# Shaping a minibinder against TsaE

TsaE is a bacterial protein that helps make threonylcarbamoyladenosine, a modified nucleoside in tRNA. The site considered here was a patch of helices and loops where acidic and hydrophobic side chains lay together.

Target sequence: MEIRFMLDGIQEAARQFWQAGDGAKVFAFHGAMGAGKTTFIHALCAVKGVTSTVGSPTFSIINEYVWPGGSMFHIDLYRLKGEEEAIQAGVEDCLYSGNICLVEWPERAEGIFPDGTVPVFISAIDPQTRVLRIGDK

Starting binder, 79 residues: MKTIEEMIEEVADIAYEYLKDKGIPGAKEIAREIYEKLKEFAKKLLKNPTPENEKLLREYLRRKDKRIRKKYEEFKRSQ

Folding the sequences together gives this model.
């Protein structure tokens, strides 16, 4: 599945992303630095109705948010060196928690992802336009 | 097919055997803590007891078991 959008339309693209959902919980975001992964993930959280962060300090690796469906995790693996470091940071526990997980830089710890993780590929066609490709290709 | 409780017990058991053979002080207490944490994790996940969440929990427990067994085998080969 493919979604094309301009940055002004990011909220509508995020709604389309969730509407295309098949009940999957863990999404692995691939894309170059600056492709818009973090910006799009923030739009995804906003559309789901994120109301607050959890009262504990936010980790640079794991950010927990509250929404009507429970918890949602934004995980950034950029600075991690591998699977063992991700496990020690509590990433695996998030991935297997049954909560939505939006993960950047999944290639830093490829071995920890549950079966059924959905890959998402984001790229810039030009400074204003992004393309999302959702699913295994 | 193993029950969730049986899987949790197996992880704690292999953790105990590994830690004991390594000579880790308090191996039994550490294994008990692993058991308690896994029970709590399972309880949290199965508050929503869907087939999908049970499958996810079984996958999580299998990975924990496999990881400990791999470390134990590596330890045995290094002796």
């Amino acid at each position: 599945m493919e979604i094309r959008f301009m940055l002004d339309g990011i909220q509508e693209a995020a709604r389309q992303f969730w509407q295309a959902g098949d009940g999957a919980k863990v999404f692995a975001f691939h894309g170059a630095m600056g492709a818009g992964k973090t910006t799009f993930i923030h739009a995804l959280c906003a559309v789901k109705g994120v109301t607050s962060t959890v009262g504990s300090p936010t980790f640079s690796i794991i950010n927990e948010y509250v929404w009507p469906g429970g918890s949602m995790f934004h995980i950034d693996l950029y600075r991690l060196k591998g699977e063992e470091e991700a496990i020690q940071a509590g990433v695996e526990d998030c991935l297997y928690s049954g909560n939505i997980c939006l993960v950047e830089w999944p290639e830093r710890a490829e071995g920890i992802f549950p079966d059924g993780t959905v890959p998402v590929f984001i790229s810039a066609i030009d400074p204003q336009t992004r393309v999302l490709r959702i699913g295994d290709k | 097919m193993k029950t969730i409780e049986e899987m949790i017990e197996e992880v704690a058991d292999i953790a105990y055997e590994y830690l004991k053979d390594k000579g880790i002080p308090g191996a039994k207490e550490i294994a008990r803590e692993i058991y308690e944490k896994l029970k709590e994790f399972a309880k949290k996940l199965l508050k929503n007891p869907t087939p999908e969440n049970e499958k996810l929990l079984r996958e999580y427990l299998r990975r924990k078991d496999k990881r400990i067994r791999k470390k134990y085998e590596e330890f045995k080969r290094s002796q």

The site included the target's acidic Glu92, Asp93 and Asp115, along with Tyr96, Ser97 and Pro114. The binder faced it with helices 2 and 3. All structures and binding changes described here were computed, not measured. Each step mutated the current lead, meaning the best design up to that point.

## The helix 2 and helix 3 face

Step 1 made Y60N in helix 3, and the variant was predicted to bind less strongly than the starting design. The binder's Tyr60 had rested against target Glu92 and Tyr96 and hydrogen-bonded to Asp93. The smaller asparagine reached only Tyr96. New contacts, from binder Phe41 to target Ser97 and from binder Lys64 to target Asp93, apparently did not compensate.

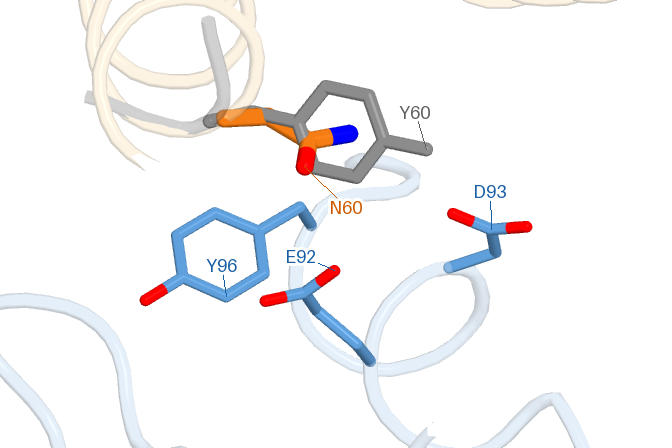
Y60N beside target Glu92, Asp93 and Tyr96, with the old side chain gray, the new one orange and target residues blue. Here and below, any dashes link polar atoms that lie close in one sampled model; the description keeps to bonds found in a majority of the models.

For step 2, F41K/R63L, the predicted binding call was a loss. In helix 2, Phe41 had packed against target Asp93 and Tyr96; lysine hydrogen-bonded to their backbones and still touched Tyr96. In helix 3, Arg63 had hydrogen-bonded to target Tyr96 and the backbone of Gly111 and Phe113. Leucine, whose side chain cannot form such bonds, kept only the packing against Tyr96. Either mutation could have been responsible.

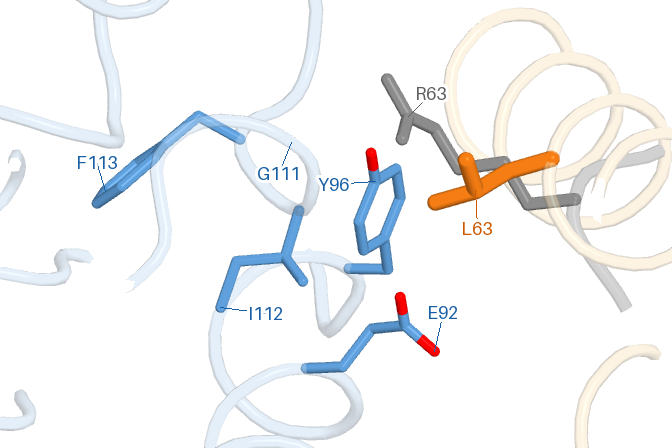
R63L with target Tyr96, Gly111 and Phe113.

Step 3 was Y60V, which I'd call a heavy loser for predicted binding. No reliable binding pose emerged, so the new contacts were unknown. A short, branched valine plausibly could replace neither the tyrosine's broad ring nor its bond to target Asp93.

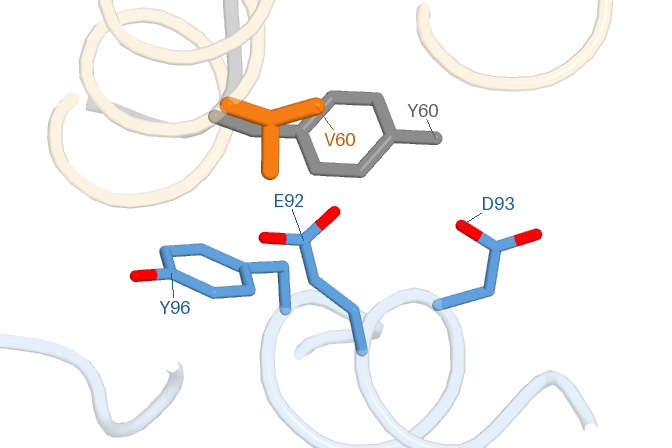
Y60V laid onto the earlier design's pose, near target Glu92, Asp93 and Tyr96.

In step 4, the modelled outcome of Y60K/K64R was a greatly destabilized complex. Binder Lys64, in helix 3, had formed a salt bridge with target Glu92. Arginine preserved that charge, yet the variant could not be placed with confidence. Losing the binder's Tyr60 was a likely contributor, given the earlier steps, though neither mutation was tested alone.

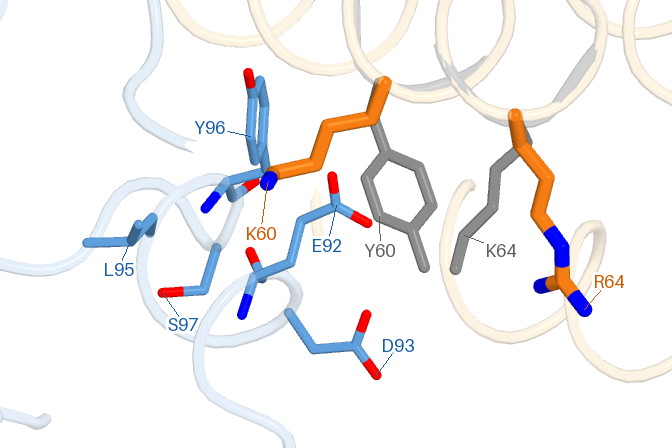
Y60K/K64R laid onto the earlier design's pose, near target Glu92, Asp93 and Tyr96.

Carrying L45Q in step 5, the predicted complex appeared less stable than the current lead's. Leucine and glutamine at this helix 2 position both touched target Ser97, so the contacts did not explain the loss.

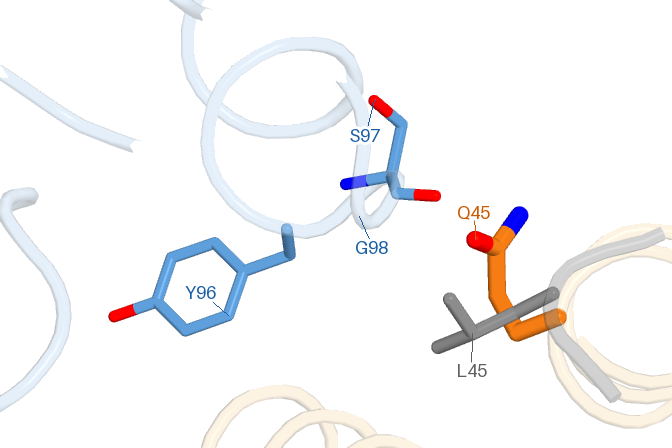
L45Q beside target Tyr96, Ser97 and Gly98.

The F41A/R63V variant of step 6 was expected to bind far less strongly. Both original side chains had leaned on target Tyr96, and their small replacements left the binder's placement uncertain. Lost packing and the loss of arginine's hydrogen bonds were both plausible causes.

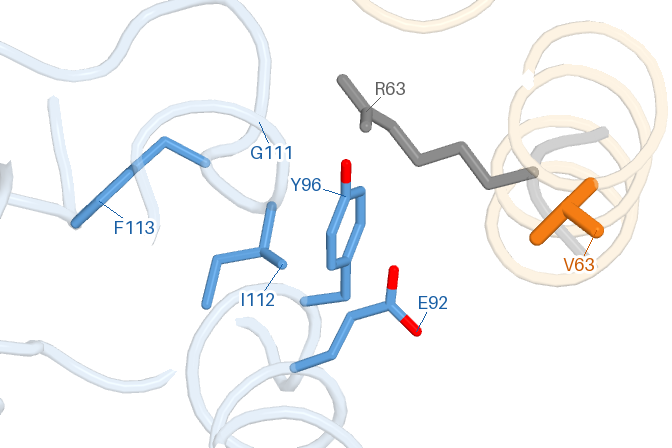
R63V with target Tyr96, Gly111 and Phe113.

## Helix 3 and the target's acidic residues

For E59V in step 7, the computed binding call was a large loss. Binder Glu59 had lain against target Tyr96, Pro114 and Asp115, hydrogen-bonding to Tyr96 and the backbone of Asp115. Valine removed a negative charge close to that aspartate but yielded no dependable pose. The glutamate's reach and bonding may have outweighed any repulsion.

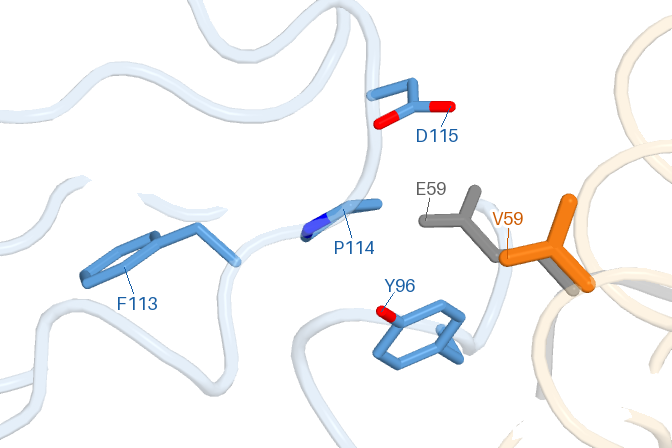
E59V laid onto the earlier design's pose, near target Tyr96, Pro114 and Asp115.

Step 8 was K64Q, which I'd call a winner for predicted binding. The salt bridge from binder Lys64 to target Glu92 became a hydrogen bond from neutral glutamine. Binder Arg67 had also been paired with Glu92, so glutamine perhaps eased crowding among positive charges while keeping a polar contact. This variant became the current lead.

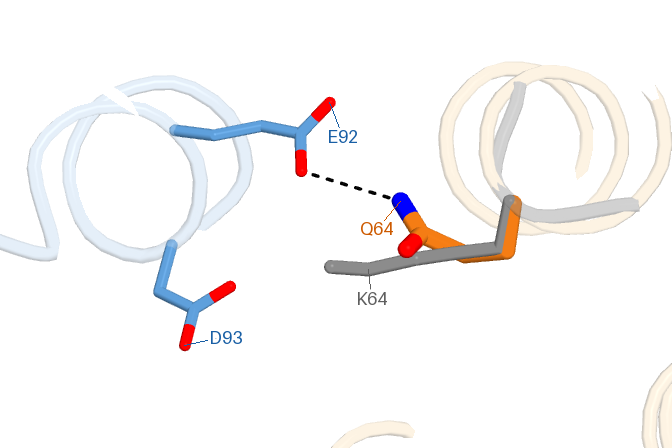
K64Q with target Glu92 and Asp93.

In step 9, the predicted outcome of K37L/Y60F was a much less stable complex, with no trustworthy pose. Binder Lys37, in helix 2, had made no lasting target contact. At position 60, phenylalanine kept the ring but lacked the hydroxyl suited to bonding with target Asp93. That suggested the hydroxyl mattered, although K37L could also have contributed.

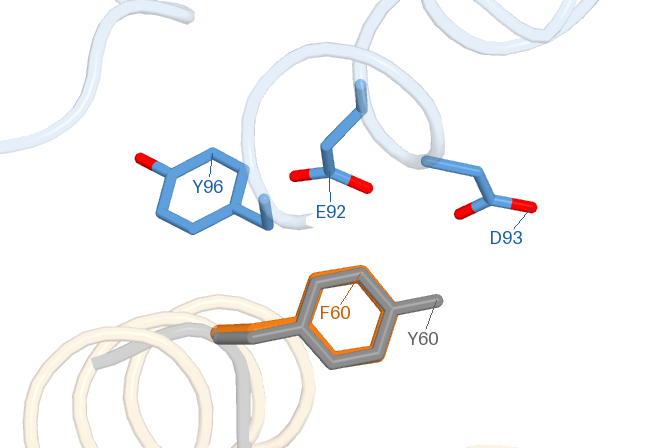
Y60F laid onto the earlier design's pose, near target Glu92, Asp93 and Tyr96.

## Positions outside the contact face

Carrying A12R/L19I in step 10, the modelled complex appeared more stable than the current lead's. Neither helix 1 position touched the target consistently, before or after, so contacts offered no explanation. An indirect effect on the binder's fold was possible. Both mutations joined K64Q in the current lead.

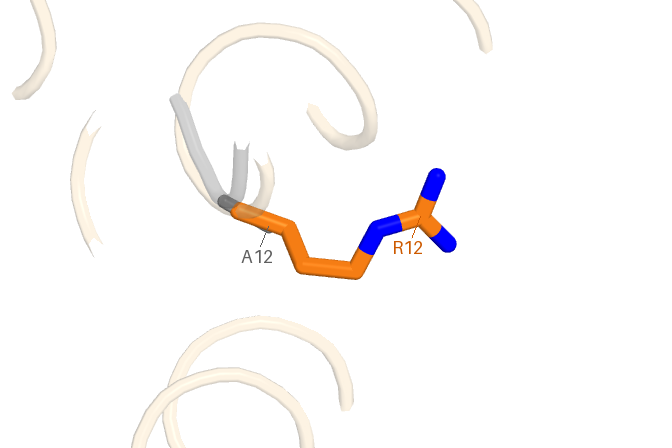
A12R, with no target residue near enough to draw.

The Y16L/F75Y variant of step 11 was predicted to bind less strongly. These binder positions, in helices 1 and 3 respectively, lacked persistent target contacts in either form, leaving the loss unexplained.

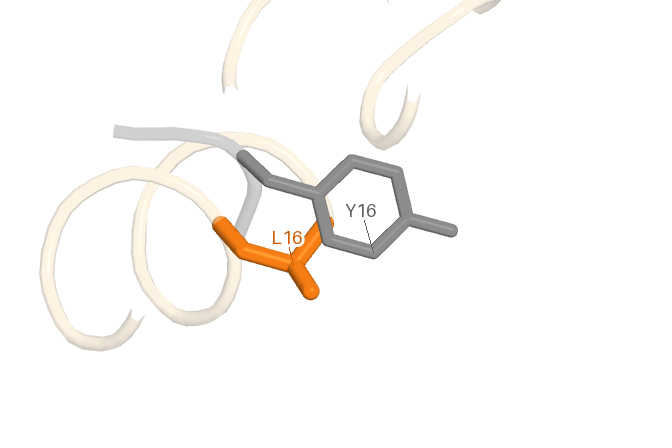
Y16L, with no target residue close enough to show.

For E40K in step 12, the predicted binding call was essentially no change, and the current lead stayed. A positive charge might seem suited to an acidic site, but neither side chain at this helix 2 position steadily engaged the target.

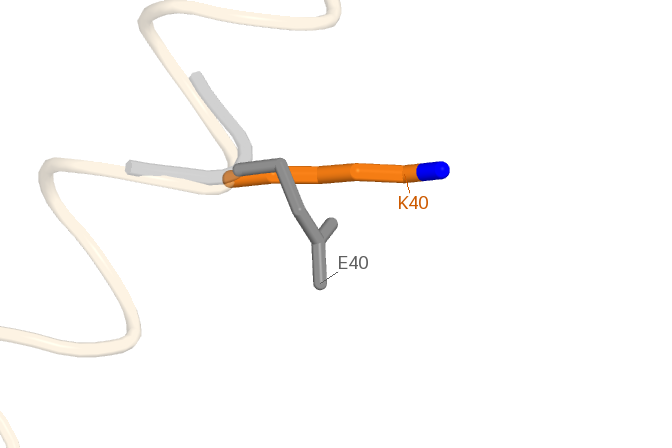
E40K, with no target residue within drawing range.

## Around the target's Tyr96, and a binder loop

Step 13 was L45I/L56W, which I'd call a heavy loser for modelled binding. In the current lead, Leu45 only grazed target Tyr96, Ser97 and Gly98, while Leu56, in helix 3, nestled against Tyr96 and Pro114. The variant had no well-defined pose. Tryptophan may have been too bulky for that space, though its effect could not be separated from the isoleucine's.

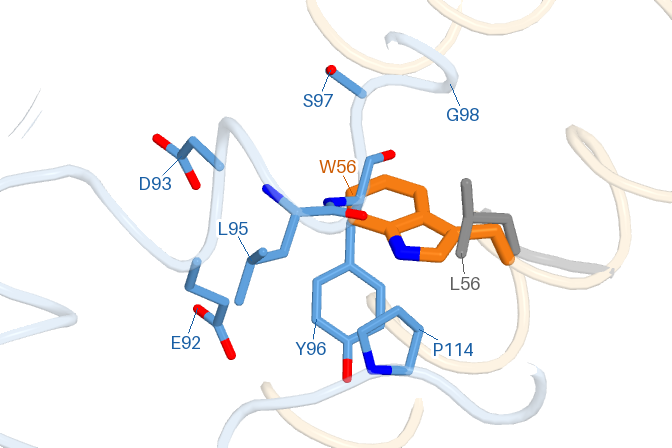
L56W laid onto the earlier design's pose, near target residues including Tyr96 and Pro114.

In step 14, the computed outcome of E59M/Q64K was a strongly destabilized complex whose arrangement was uncertain. Binder Glu59 had still bonded to the backbone of target Asp115, which methionine was poorly suited to do. Q64K removed the glutamine bonded to target Glu92, reversing step 8. Both changes plausibly hurt.

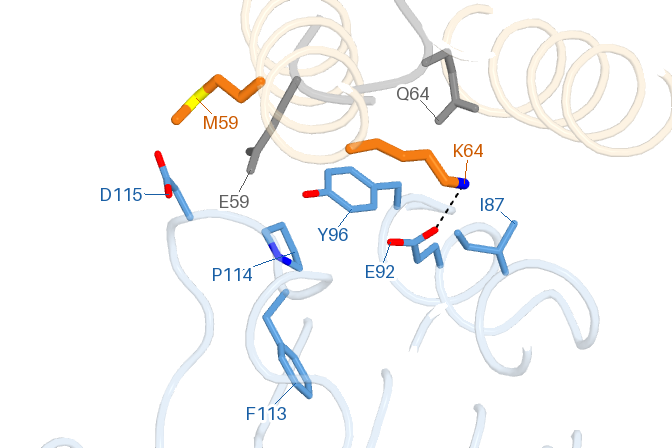
E59M/Q64K with target Glu92, Tyr96, Pro114 and Asp115.

Carrying G23K in step 15, the predicted complex appeared about as stable as the current lead's. Neither glycine nor lysine in this binder loop held a regular target contact, and the mutation was not kept.

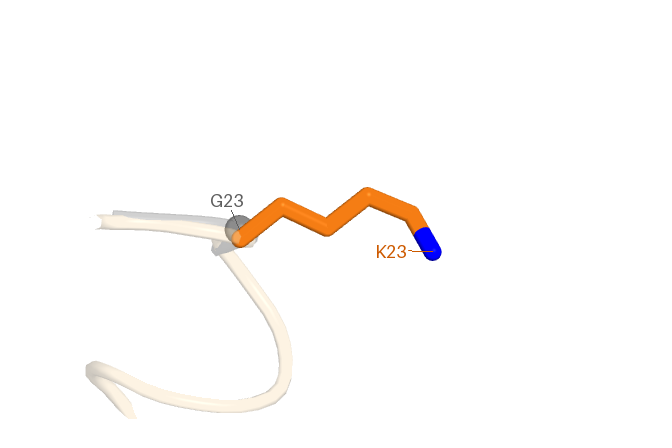
G23K, with no target residue near enough to show.

The F41R/L56V variant of step 16 was predicted to bind far less strongly, and it could not be positioned reliably. Binder Phe41 had packed against target Asp93 and Tyr96, and binder Leu56 against target Tyr96 and Pro114. A charged arginine and a shorter valine may together have stripped away much of that tyrosine's hydrophobic cover.

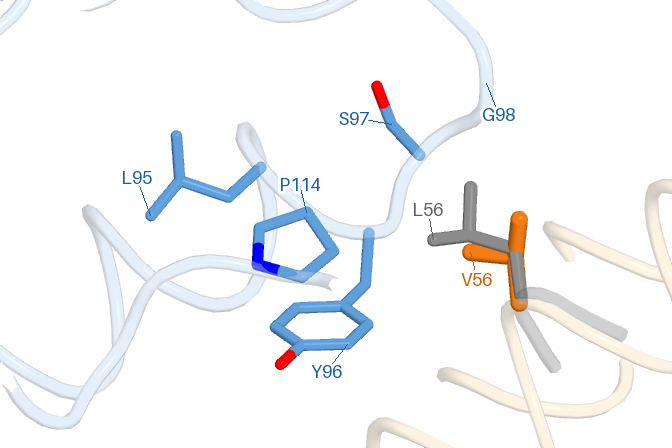
L56V with target Leu95, Tyr96, Ser97 and Pro114.

## The interface as a whole

The best design came from step 10 and carried A12R/L19I/K64Q. It had a confidently modelled interface and was predicted to bind far better than the start. Its Arg63, retained from the starting design, now formed salt bridges with target Glu83 and Glu92 and touched Ile112.

Final sequence: MKTIEEMIEEVRDIAYEYIKDKGIPGAKEIAREIYEKLKEFAKKLLKNPTPENEKLLREYLRRQDKRIRKKYEEFKRSQ

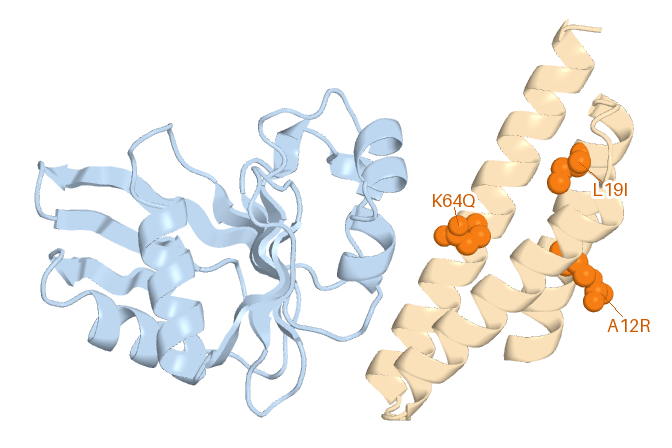
The final complex, with the target pale blue, the binder pale orange and side chains differing from the start as orange spheres.

The predictions favored a binder that surrounded the target's Tyr96 and bonded to the polar groups nearby. On the binder, that meant aromatic Phe41 and medium-sized, hydrophobic Leu56 for packing, with Glu59, Tyr60 and Arg63 supplying both packing and hydrogen bonds. Opposite target Glu92, they favored neutral Gln64 over lysine, alongside the untested Arg67. At binder position 45 they preferred leucine to glutamine, and away from the interface they favored Arg12 and Ile19 as a pair.

The clearest things to avoid were small replacements for the binder's Tyr60 and valine in place of its Glu59, despite the like charge nearby. The predictions also disfavored shrinking or charging binder position 41, resizing 56 and making 63 hydrophobic, although that evidence came only from paired mutations.